The starting design is an antibody Fv, made of a heavy-chain domain (VH) and a light-chain domain (VL). Its target is a response regulatory domain-containing protein from Bacteroidota. Every structure and every binding outcome described here is the output of a structure prediction model, not a laboratory measurement. Residues are numbered sequentially along each chain as shown.

Target sequence: MSIVQIIRVALIDDHDLLRGELCKCLESFGFQTIFEAENGKVALAKMEKCDTMPDVCILDVNMPVMNGIETAKFIKEKYPMIKILGFSINDDESDVLRMLQSGIDGYILKGADPDELKAALHVLYNGGRYFSPGVKEMAEQYFRDVH
Starting design, VH then VL: VH: EVQLVQSGAEVKKPGASVKVSCKASGYTFTSRHMYWVRQAPGQGLEWIGEIKTYNGKANFNEKFKSRATLTVDTSTSTAYLELSSLRSEDTAVYYCARGVALSYWGQGTLVTVSS VL: DIQMTQSPSSLSASVGDRVTITCKASQNISFFLAWFQQKPGKAPKGLIYSADELASGVPSRFSGSGSGTDFTLTISSLQPEDFATYYCQQYFVSPWTFGQGTKVEIK

The two are predicted to dock like this:
Amino acid sequence: MSIVQIIRVALIDDHDLLRGELCKCLESFGFQTIFEAENGKVALAKMEKCDTMPDVCILDVNMPVMNGIETAKFIKEKYPMIKILGFSINDDESDVLRMLQSGIDGYILKGADPDELKAALHVLYNGGRYFSPGVKEMAEQYFRDVH
Amino acid sequence: EVQLVQSGAEVKKPGASVKVSCKASGYTFTSRHMYWVRQAPGQGLEWIGEIKTYNGKANFNEKFKSRATLTVDTSTSTAYLELSSLRSEDTAVYYCARGVALSYWGQGTLVTVSS
Amino acid sequence: DIQMTQSPSSLSASVGDRVTITCKASQNISFFLAWFQQKPGKAPKGLIYSADELASGVPSRFSGSGSGTDFTLTISSLQPEDFATYYCQQYFVSPWTFGQGTKVEIK
């Protein structure tokens, strides 16, 4: 008998209402939210405590105390098995490139269709990379340049 | 419940080697690095190094790099510290600890180095 | 290496006292600071990490504060079980380093 693997996620975003709505959306798709955090500092503290690690962290770029760029770098160094999906309202080239340099596995724009988020999480869980159409060209250029 | 259970006390002569084990339970062994710290009698704490449990790669405090070896056996969820060319100043309690903030500790292993 | 300096090295206090221990880093370590409690013959126990985040099962009378180079551990109302040695530790850059310890003794 096979056991269906539930994808475990963490939600790291400083917008309380959006974060709450995303949690509901993710659970309706069958994902398990391990924790939510309002910034990188809180997220790292919860990772120290948690019994079950997330498979994928959904990570906002702009947050107080510890922003998404700093948070991604730390997670990739200390928890390299965790996949990171950047999640931002903007496609500004500077922010996208800095997140890519921090080691994220994907980047999706806030406002994307919920089915896009679902697809992105499955892609990252399976070891792929995913980028919203608005940032995809920048990401592809980045990976061409650094390989 | 996260538990780190270490091997028993050792008495060694100068120039010998010692290997301390740390068996982990209560979590996925490969989800976090394992850390090693020592404490000489009546003294403070000293970081030895870390090992990435998922791939076995280690990083050391430079003070120990030439004499310390860190390994893991993922099939038994066990981490090992080996320290060679022992000197009397290596007499200490050796601890394993889990988590980037060292939130969980083993009970300690006393290593005594004496002639 | 980042030097961690605790003050005081020891103190005497009575049950119910407010106790404050400070820790100073030789360089900016942001919030990457942990506090540990150690009783004789026992392994250290994590109290606080990320400068001010209370570890699981630690009583609320313990609190941490600070960022950058100056950090404080506070015990708001000392209890009999709190007589121990306390260590700070930075985990910002390798090698991770500890303060020299602060022994809290019964007056």
């Amino acid at each position: 008998m096979s056991i269906v693997q539930i994808i475990r996620v963490a939600l790291i975003d400083d917008h309380d209402l959006l974060r709450g709505e995303l949690c509901k959306c993710l659970e309706s798709f069958g994902f398990q939210t391990i924790f939510e955090a309002e910034n990188g500092k809180v997220a790292l503290a919860k990772m120290e405590k948690c019994d079950t690690m997330p498979d994928v962290c959904i990570l906002d770029v702009n947050m107080p105390v510890m922003n998404g760029i700093e948070t991604a770098k730390f997670i990739k160094e200390k928890y390299p098995m965790i996949k990171i999906l950047g999640f931002s309202i903007n496609d500004d080239e500077s922010d996208v490139l800095r997140m890519l340099q921090s080691g994220i596995d994907g980047y999706i724009l806030k406002g994307a269709d919920p089915d896009e988020l679902k697809a992105a999480l499955h892609v990252l869980y399976n070891g792929g990379r995913y980028f919203s159409p608005g940032v995809k060209e920048m990401a592809e250029q980045y990976f061409r340049d650094v390989h | 419940e996260v538990q780190l259970v270490q091997s028993g006390a050792e008495v060694k002569k100068p120039g010998a080697s010692v290997k301390v084990s740390c068996k982990a339970s209560g979590y996925t062994f490969t989800s976090r690095h394992m850390y090693w710290v020592r404490q000489a009698p009546g003294q403070g704490l000293e970081w030895i190094g870390e090992i990435k449990t998922y791939n076995g790669k280690a990083n050391f405090n430079e003070k120990f790099k030439s004499r310390a070896t860190l390994t893991v056996d993922t099939s038994t969820s066990t981490a090992y510290l080996e320290l060679s060319s022992l000197r009397s100043e290596d007499t200490a309690v050796y601890y394993c600890a889990r988590g980037v903030a060292l939130s969980y500790w083993g009970q300690g292993t006393l290593v005594t180095v004496s002639s | 290496d980042i030097q961690m300096t605790q003050s005081p090295s020891s103190l005497s206090a009575s049950v119910g006292d407010r106790v404050t221990i400070t820790c100073k880093a030789s360089q900016n370590i942001s919030f990457f600071l942990a506090w540990f409690q150690q009783k004789p013959g026992k392994a250290p126990k994590g109290l606080i990490y990320s400068a001010d985040e209370l570890a699981s099962g630690v009583p609320s009378r313990f609190s941490g504060s600070g960022s950058g180079t100056d950090f404080t551990l506070t015990i708001s109302s000392l209890q009999p079980e709190d007589f121990a040695t306390y260590y700070c530790q930075q985990y910002f850059v390798s090698p991770w380093t500890f303060g020299q310890g602060t022994k809290v003794e019964i007056k």

How does the starting design sit? In the model it covers two helical stretches of the target, Lys41 to Lys49 and Phe74 to Lys78, with the loops beside them. VL handles the first stretch: Phe31 lies against target Lys41 and Met66, Phe32 against Leu44 and Phe74, and Tyr49 against Ala45, Glu48 and Lys49. VL Asp52 and Glu53 form salt bridges with target Lys41. VH reaches across the middle, where CDR-H3 hydrogen-bonds to target Glu48 and Val100 touches Phe74 and Lys78. Also in VH, Arg32 hydrogen-bonds through its side chain to the backbone of target Met47 and Cys50, Glu50 pairs with Lys78, and Tyr54 meets Pro80 and Met81.

What happens if Phe31 in CDR-L1 of VL becomes tryptophan, F31W?

Prediction: this candidate is expected to reduce affinity by a large margin, and the working design stays as it is. Phe31 rests on target Lys41 and Met66; with Trp31 the model finds no dependable placement, so no new contacts can be read. Tryptophan is bulkier than phenylalanine, and a likely reason is that the added size is poorly tolerated here.

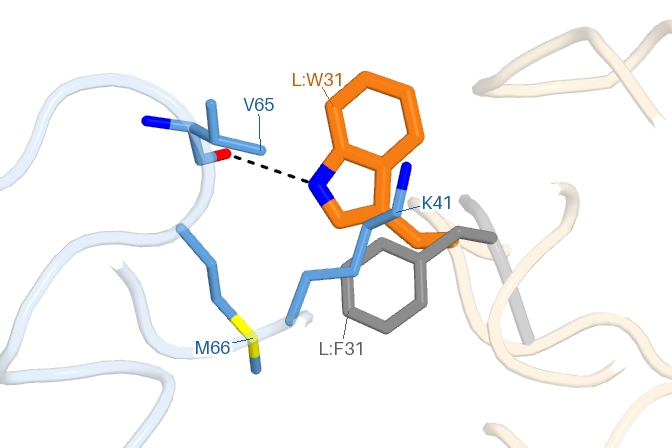
Close-up of VL F31W, with the old side chain gray, the new one orange and target Lys41, Val65 and Met66 blue. The close-ups each come from a single predicted structure, whose polar contacts are dashed; the text goes by what most predictions agree on, which may be fewer bonds.

What if Lys52 in CDR-H2 of VH becomes histidine, K52H?

Prediction: the candidate outperforms the working design in silico and replaces it, so His52 is carried forward. Lys52 has no lasting contact with the target, whereas His52 rests against target Pro80. The gain plausibly comes from swapping a flexible, charged chain for a flat ring that can lie against proline.

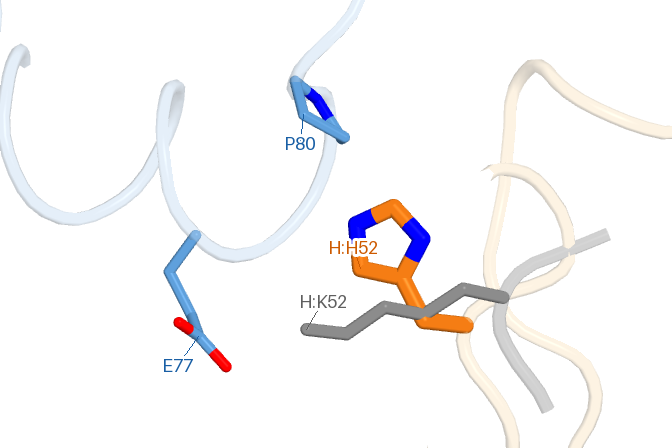
Close-up of VH K52H beside target Glu77 and Pro80.

Can CDR-H3 of VH take two leucines at once, G99L and V100L?

Prediction: the predicted effect is strongly negative, and the working design is kept. Before the edits, Gly99 only grazes target Glu48, while Val100 hydrogen-bonds to Glu48 through its backbone and touches Phe74 and Lys78. Afterwards the model cannot place the pair reliably. Both new side chains are larger, so crowding is a reasonable inference, but the two edits cannot be separated.

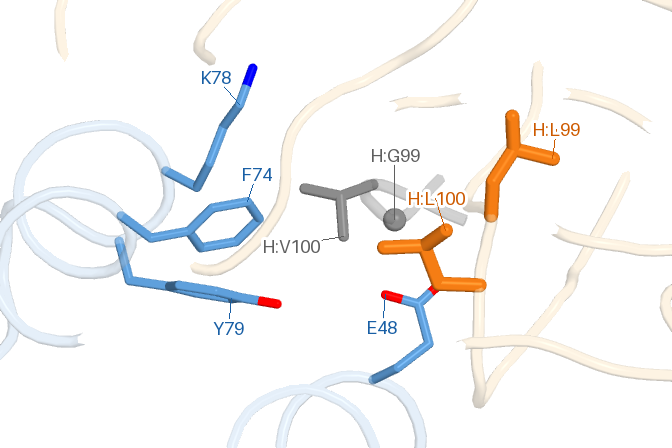
Close-up of VH V100L and G99L, laid onto the earlier design's pose, with target Glu48, Phe74, Lys78 and Tyr79.

Tyr49 of VL is a framework residue. What if it becomes arginine, Y49R?

Prediction: by the model, this candidate is far less likely to bind, and the edit is dropped. Tyr49 lies over target Ala45, Glu48 and Lys49; Arg49 has no trustworthy position to compare. The probable cost is the loss of an aromatic ring in exchange for a flexible, charged chain.

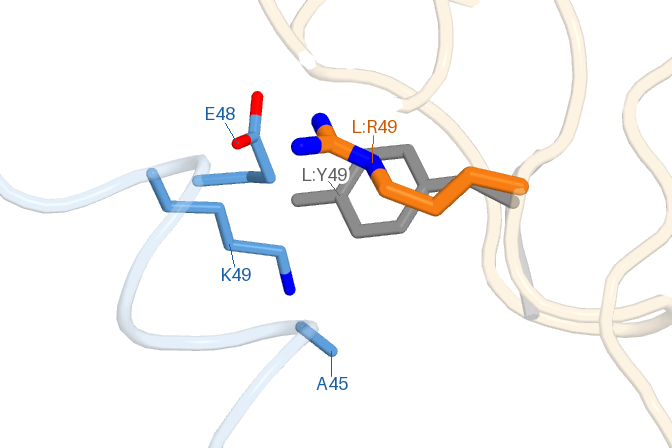
Close-up of VL Y49R beside target Ala45, Glu48 and Lys49.

What if Tyr35 in CDR-H1 of VH becomes tryptophan, Y35W, while VL Phe31 becomes histidine, F31H?

Prediction: the pair underperforms in silico by a wide margin, leaving the working design unchanged. VH Tyr35 has only a marginal contact with target Lys78, while VL Phe31 covers Lys41, Val65 and Met66. No dependable arrangement emerges for either replacement. Histidine is more polar than phenylalanine, which may suit Val65 and Met66 less well, though the tryptophan could equally be at fault.

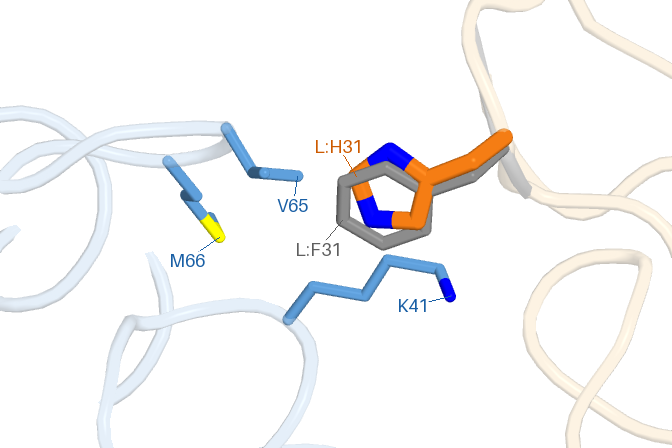
Close-up of VL F31H, laid onto the earlier design's pose, with target Lys41, Val65 and Met66.

What if both of these tyrosines become basic, Y35K in VH and Y49R in VL?

Prediction: a large drop in affinity is expected, and neither edit is kept. VH Tyr35 hardly meets target Lys78, while VL Tyr49 lies on Ala45, Glu48 and Lys49. The new side chains cannot be located with confidence. Since Y49R also fares far worse on its own, it could account for the result, which leaves the effect of Y35K unknown.

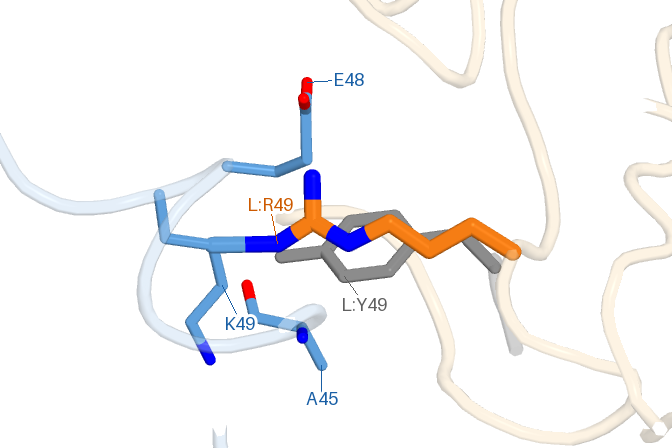
Close-up of VL Y49R, from the candidate that also carries VH Y35K, with target Ala45, Glu48 and Lys49.

Now that VH position 52 holds histidine, what does tyrosine do there, H52Y?

Prediction: the candidate is about as likely to bind as the working design, by the model, so His52 stays. Both side chains rest against target Pro80. An aromatic ring at this position seems to be enough, whether it is histidine's or tyrosine's.

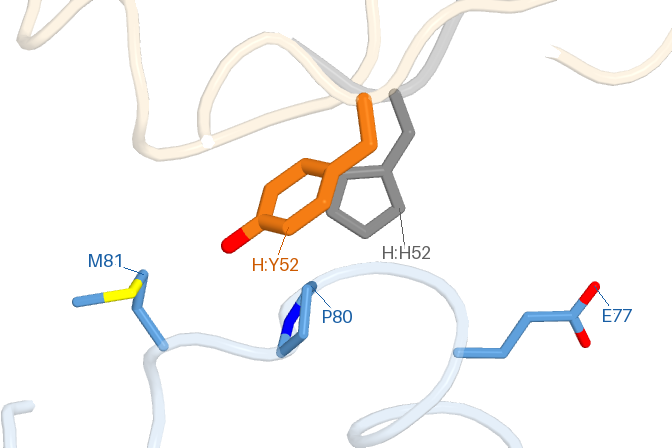
Close-up of VH H52Y beside target Glu77, Pro80 and Met81.

What if Arg98 in CDR-H3 of VH becomes glutamine, R98Q, and Phe32 in CDR-L1 of VL becomes tyrosine, F32Y?

Prediction: the predicted effect is negative and large, and the working design holds. VH Arg98 makes only slight contact with target Glu48 at this stage, whereas VL Phe32 sits against Leu44 and Phe74. With both edits the model offers no reliable pose. Tyrosine brings a polar hydroxyl to a greasy patch, a possible cause, but the loss of arginine's charge is not ruled out.

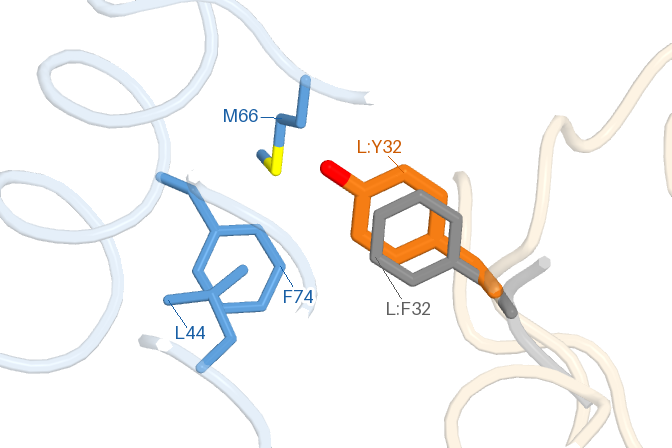
Close-up of VL F32Y beside target Leu44, Met66 and Phe74.

Does Tyr54 in CDR-H2 of VH need its ring, or will leucine do, Y54L?

Prediction: affinity is expected to stay about the same, and Tyr54 is retained. In the working design Tyr54 touches target Met81; Leu54 touches both Pro80 and Met81. Either side chain offers a nonpolar surface to these two residues, which probably explains why the swap matters so little.

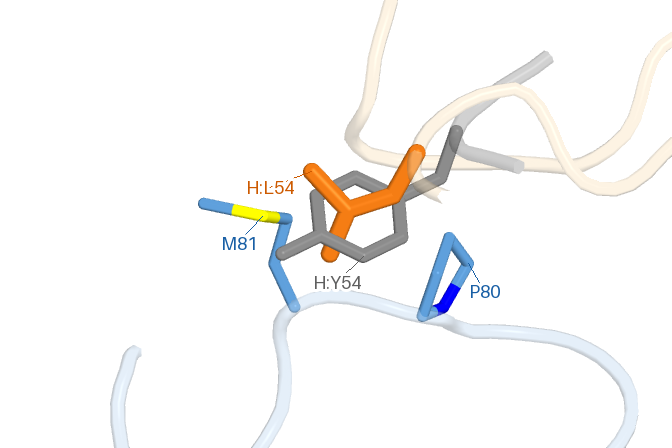
Close-up of VH Y54L beside target Pro80 and Met81.

What if two tyrosines become tryptophan together, Y35W in VH and Y49W in VL?

Prediction: this candidate underperforms in silico, plainly though not drastically, and is set aside. VH Trp35 touches target Lys78 as lightly as Tyr35 did. VL Trp49 keeps Glu48 and Lys49 but loses Ala45. Elsewhere, VH Ala101 loses its backbone hydrogen bond to Glu48, VH Ser103 its contact with Glu48, and VL Leu54 its backbone hydrogen bond to Lys49. VH Arg32 gains a side-chain hydrogen bond to the backbone of Glu48, and VL Tyr91 now meets Phe74. Tryptophan's extra bulk may have shifted the fit, but which edit is responsible stays open.

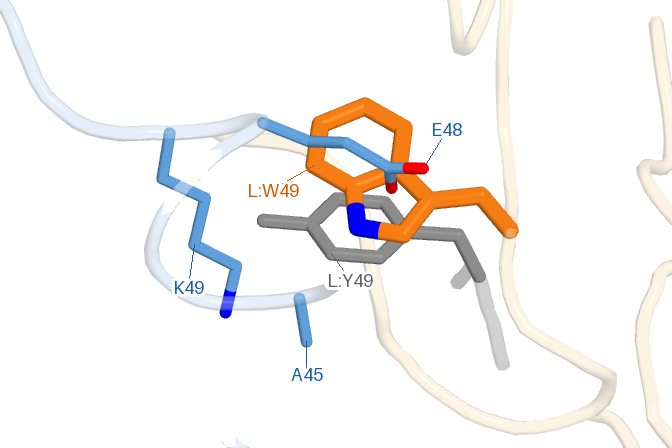
Close-up of VL Y49W, from the candidate that also carries VH Y35W, with target Ala45, Glu48 and Lys49.

What if two aromatic residues of VL are replaced together, F32H and Y49K?

Prediction: by the model, binding becomes far less likely, and the working design remains. Phe32 lies against target Leu44 and Phe74, and Tyr49 against Ala45, Glu48 and Lys49. Neither replacement settles into a position worth interpreting. Both edits add polarity or charge where aromatic side chains were resting, a likely source of trouble, though their shares cannot be divided.

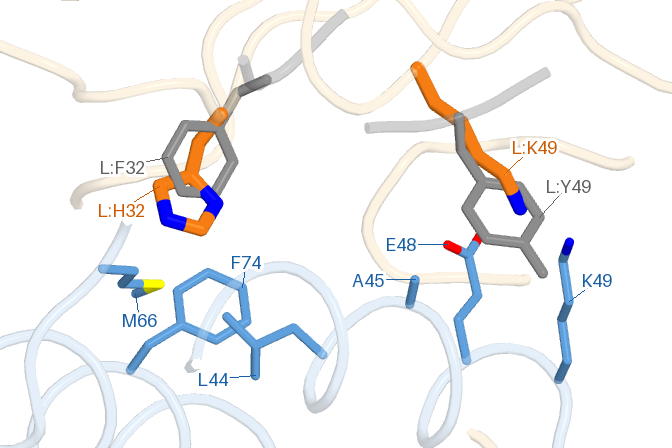
Close-up of VL Y49K and F32H beside target Leu44, Ala45, Glu48, Lys49, Met66 and Phe74.

What if Ser31 in CDR-H1 of VH becomes aspartate, S31D, while Phe92 in CDR-L3 of VL becomes tyrosine, F92Y?

Prediction: the predicted effect is positive, and both edits join the working design. VH Ser31 only brushes target Met53 and Tyr79, while Asp31 makes fuller contact with Met53. VL position 92 has no lasting contact before or after. The visible change is therefore at Asp31, but the edits were made together, and contact with methionine does not explain why an acid should help.

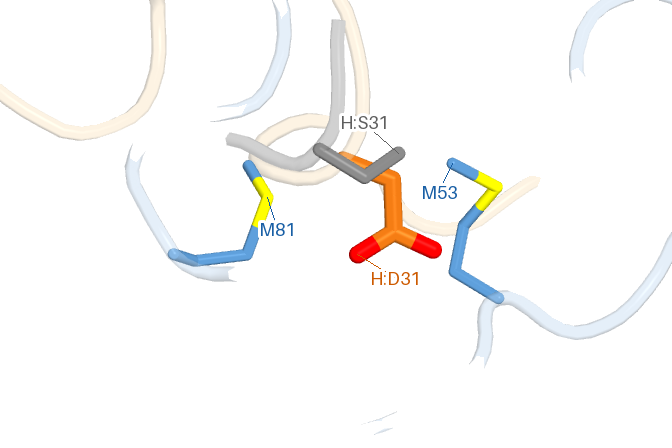
Close-up of VH S31D beside target Met53 and Met81.

What if two acidic residues become leucine, D31L in VH and E53L in CDR-L2 of VL?

Prediction: affinity is expected to fall, so both acids stay. VH Leu31 still contacts target Met53. VL Glu53 touches Ala45 and pairs with Lys49; Leu53 drops that salt bridge and merely skims Ala45. Further contacts fade: VH Val100 with Tyr79, and VH Ser103 and VL Tyr49 with Glu48. VL Ser50 gains a backbone hydrogen bond to Lys41. The lost charge pairing is a plausible contributor, but D31L may matter too.

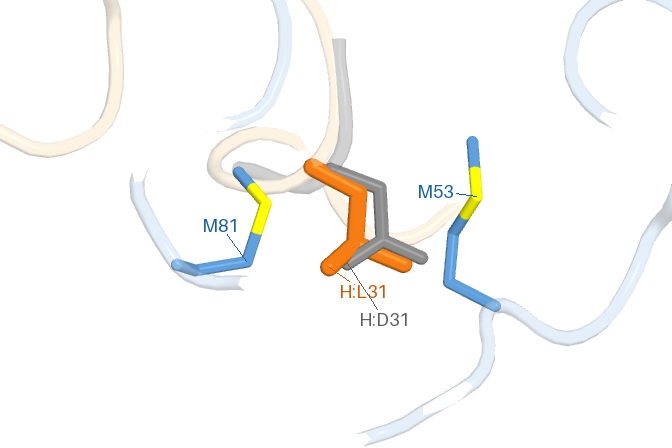
Close-up of VH D31L, from the candidate that also carries VL E53L, with target Met53 and Met81.

What if glutamine replaces two aromatic residues, Y35Q in VH and F31Q in VL?

Prediction: the candidate falls far short of the working design in silico and is rejected. VL Gln31 keeps target Lys41 but gives up Val65 and Met66, which Phe31 covered. VH Gln35 loses the faint touch on Lys78, although VH His52 now reaches that lysine. A polar glutamine is a poorer partner than phenylalanine for nonpolar Val65 and Met66, which may be part of the answer; Y35Q could be the rest.

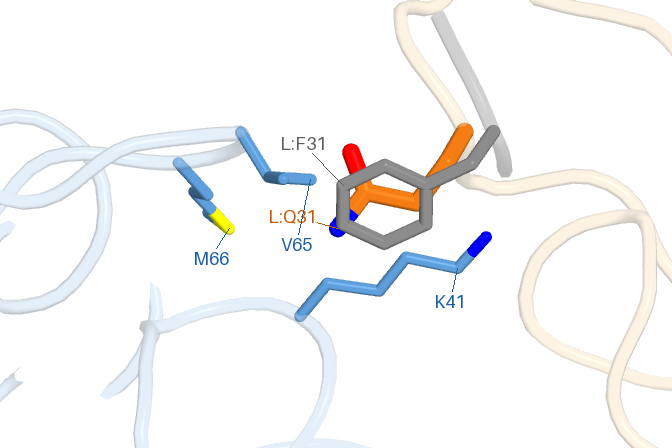
Close-up of VL F31Q, from the candidate that also carries VH Y35Q, with target Lys41, Val65 and Met66.

What if VL Phe31 becomes tyrosine, F31Y, and VL Glu53 becomes lysine, E53K?

Prediction: a strongly negative effect is predicted, and the working design is unchanged. Tyr31 keeps target Lys41 and Val65 but loses Met66. Glu53 had touched Ala45 and paired with Lys49; Lys53 instead lies near Lys41, a like charge. VH Arg98 gains a side-chain hydrogen bond to the backbone of Glu48, and VL Tyr91 gains contact with Phe74, yet the candidate still does much worse. Repulsion between the two lysines is a reasonable suspect, without clearing F31Y.

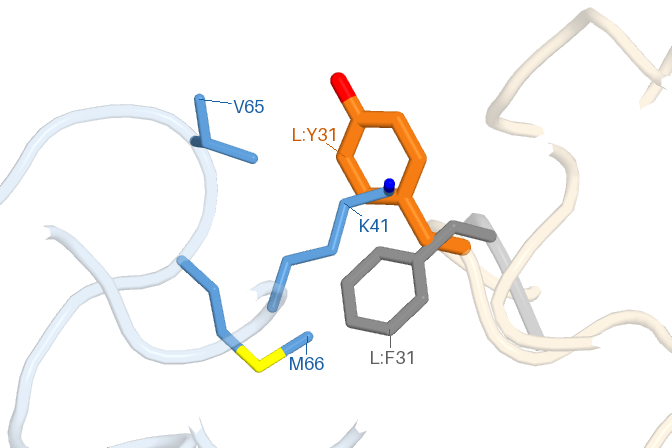
Close-up of VL F31Y, from the candidate that also carries VL E53K, with target Lys41, Val65 and Met66.

What if His33 in CDR-H1 of VH becomes glycine, H33G, and Ser103 in CDR-H3 becomes threonine, S103T?

Prediction: the candidate is more likely to bind, by the model, and becomes the working design with both edits. Gly33 gives up the contact His33 made with target Lys78. Thr103 keeps both the hydrogen bond and the close contact with Glu48. VH His52 gains a side-chain hydrogen bond to the backbone of Glu77, while VH Ala101 loses its backbone hydrogen bond to Glu48. The smaller glycine may leave neighbouring side chains freer to adjust, but the contacts do not settle which edit helps.

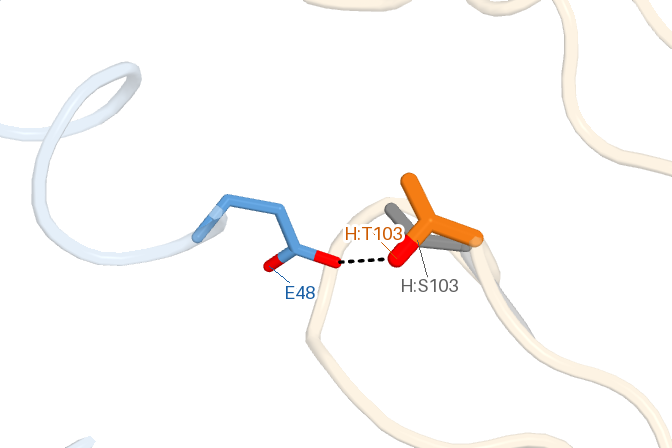
Close-up of VH S103T, from the candidate that also carries VH H33G, with target Glu48.

What if two neighbours in CDR-H1 of VH become nonpolar, D31L and R32V?

Prediction: affinity is expected to drop sharply, and the working design stands. Leu31 contacts target Met53 and Met81, one more residue than Asp31 reached. Arg32, however, had hydrogen-bonded through its side chain to the backbone of Met47, Glu48 and Cys50, and Val32 has only a trace of contact with Met53. VH Ala101 regains a backbone hydrogen bond to Glu48. Valine's side chain cannot hydrogen-bond, so the loss of Arg32 is a likely cause, though not an isolated one.

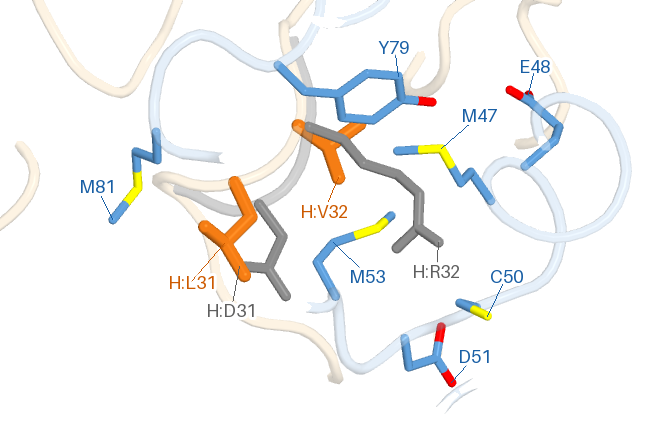
Close-up of VH R32V and D31L beside target Met47, Glu48, Cys50, Asp51, Met53, Tyr79 and Met81.

Which design comes out best? It is the one carrying K52H, S31D, H33G and S103T in VH and F92Y in VL, and it is predicted to bind far better than the starting design.

Best design, VH then VL: VH: EVQLVQSGAEVKKPGASVKVSCKASGYTFTDRGMYWVRQAPGQGLEWIGEIHTYNGKANFNEKFKSRATLTVDTSTSTAYLELSSLRSEDTAVYYCARGVALTYWGQGTLVTVSS VL: DIQMTQSPSSLSASVGDRVTITCKASQNISFFLAWFQQKPGKAPKGLIYSADELASGVPSRFSGSGSGTDFTLTISSLQPEDFATYYCQQYYVSPWTFGQGTKVEIK

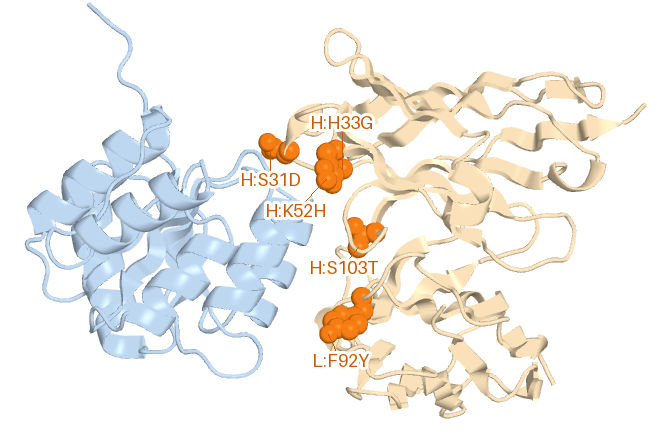
The whole final complex, target pale blue and binder pale orange, with the side chains that differ from the start shown as orange spheres.

What does this target want from a binder? On the VL side, the predictions favor aromatic residues. Phe31 suits target Lys41, Val65 and Met66: tryptophan fails there alone, and histidine, glutamine and tyrosine fail in pairs. Tyr49 suits Ala45, Glu48 and Lys49: arginine fails alone, lysine fails in a pair, and tryptophan is in a pair that loses less. Phe32 looks worth keeping against Leu44, Met66 and Phe74, though it was only tested alongside other edits. An acid at VL 53 also seems preferable to leucine or lysine near Lys41 and Lys49, with the same reservation.

On the VH side, the predictions favor keeping Arg32 for its hydrogen bonds to the target's backbone, and a CDR-H3 that meets Glu48, with Thr103 accepted and a double leucine at 99 and 100 avoided. Position 52 prefers a ring, histidine or tyrosine, over lysine beside Pro80. Position 54 accepts tyrosine or leucine near Pro80 and Met81. Asp31 and Gly33 belong to improved designs, but neither has been shown to help by itself. Changes at Tyr35 appear only in losing pairs, so its own role is unresolved.

The main things to avoid are extra bulk at VL 31, charge in place of the ring at VL 49, and, more tentatively, a positive charge at VL 53 close to the target's lysines.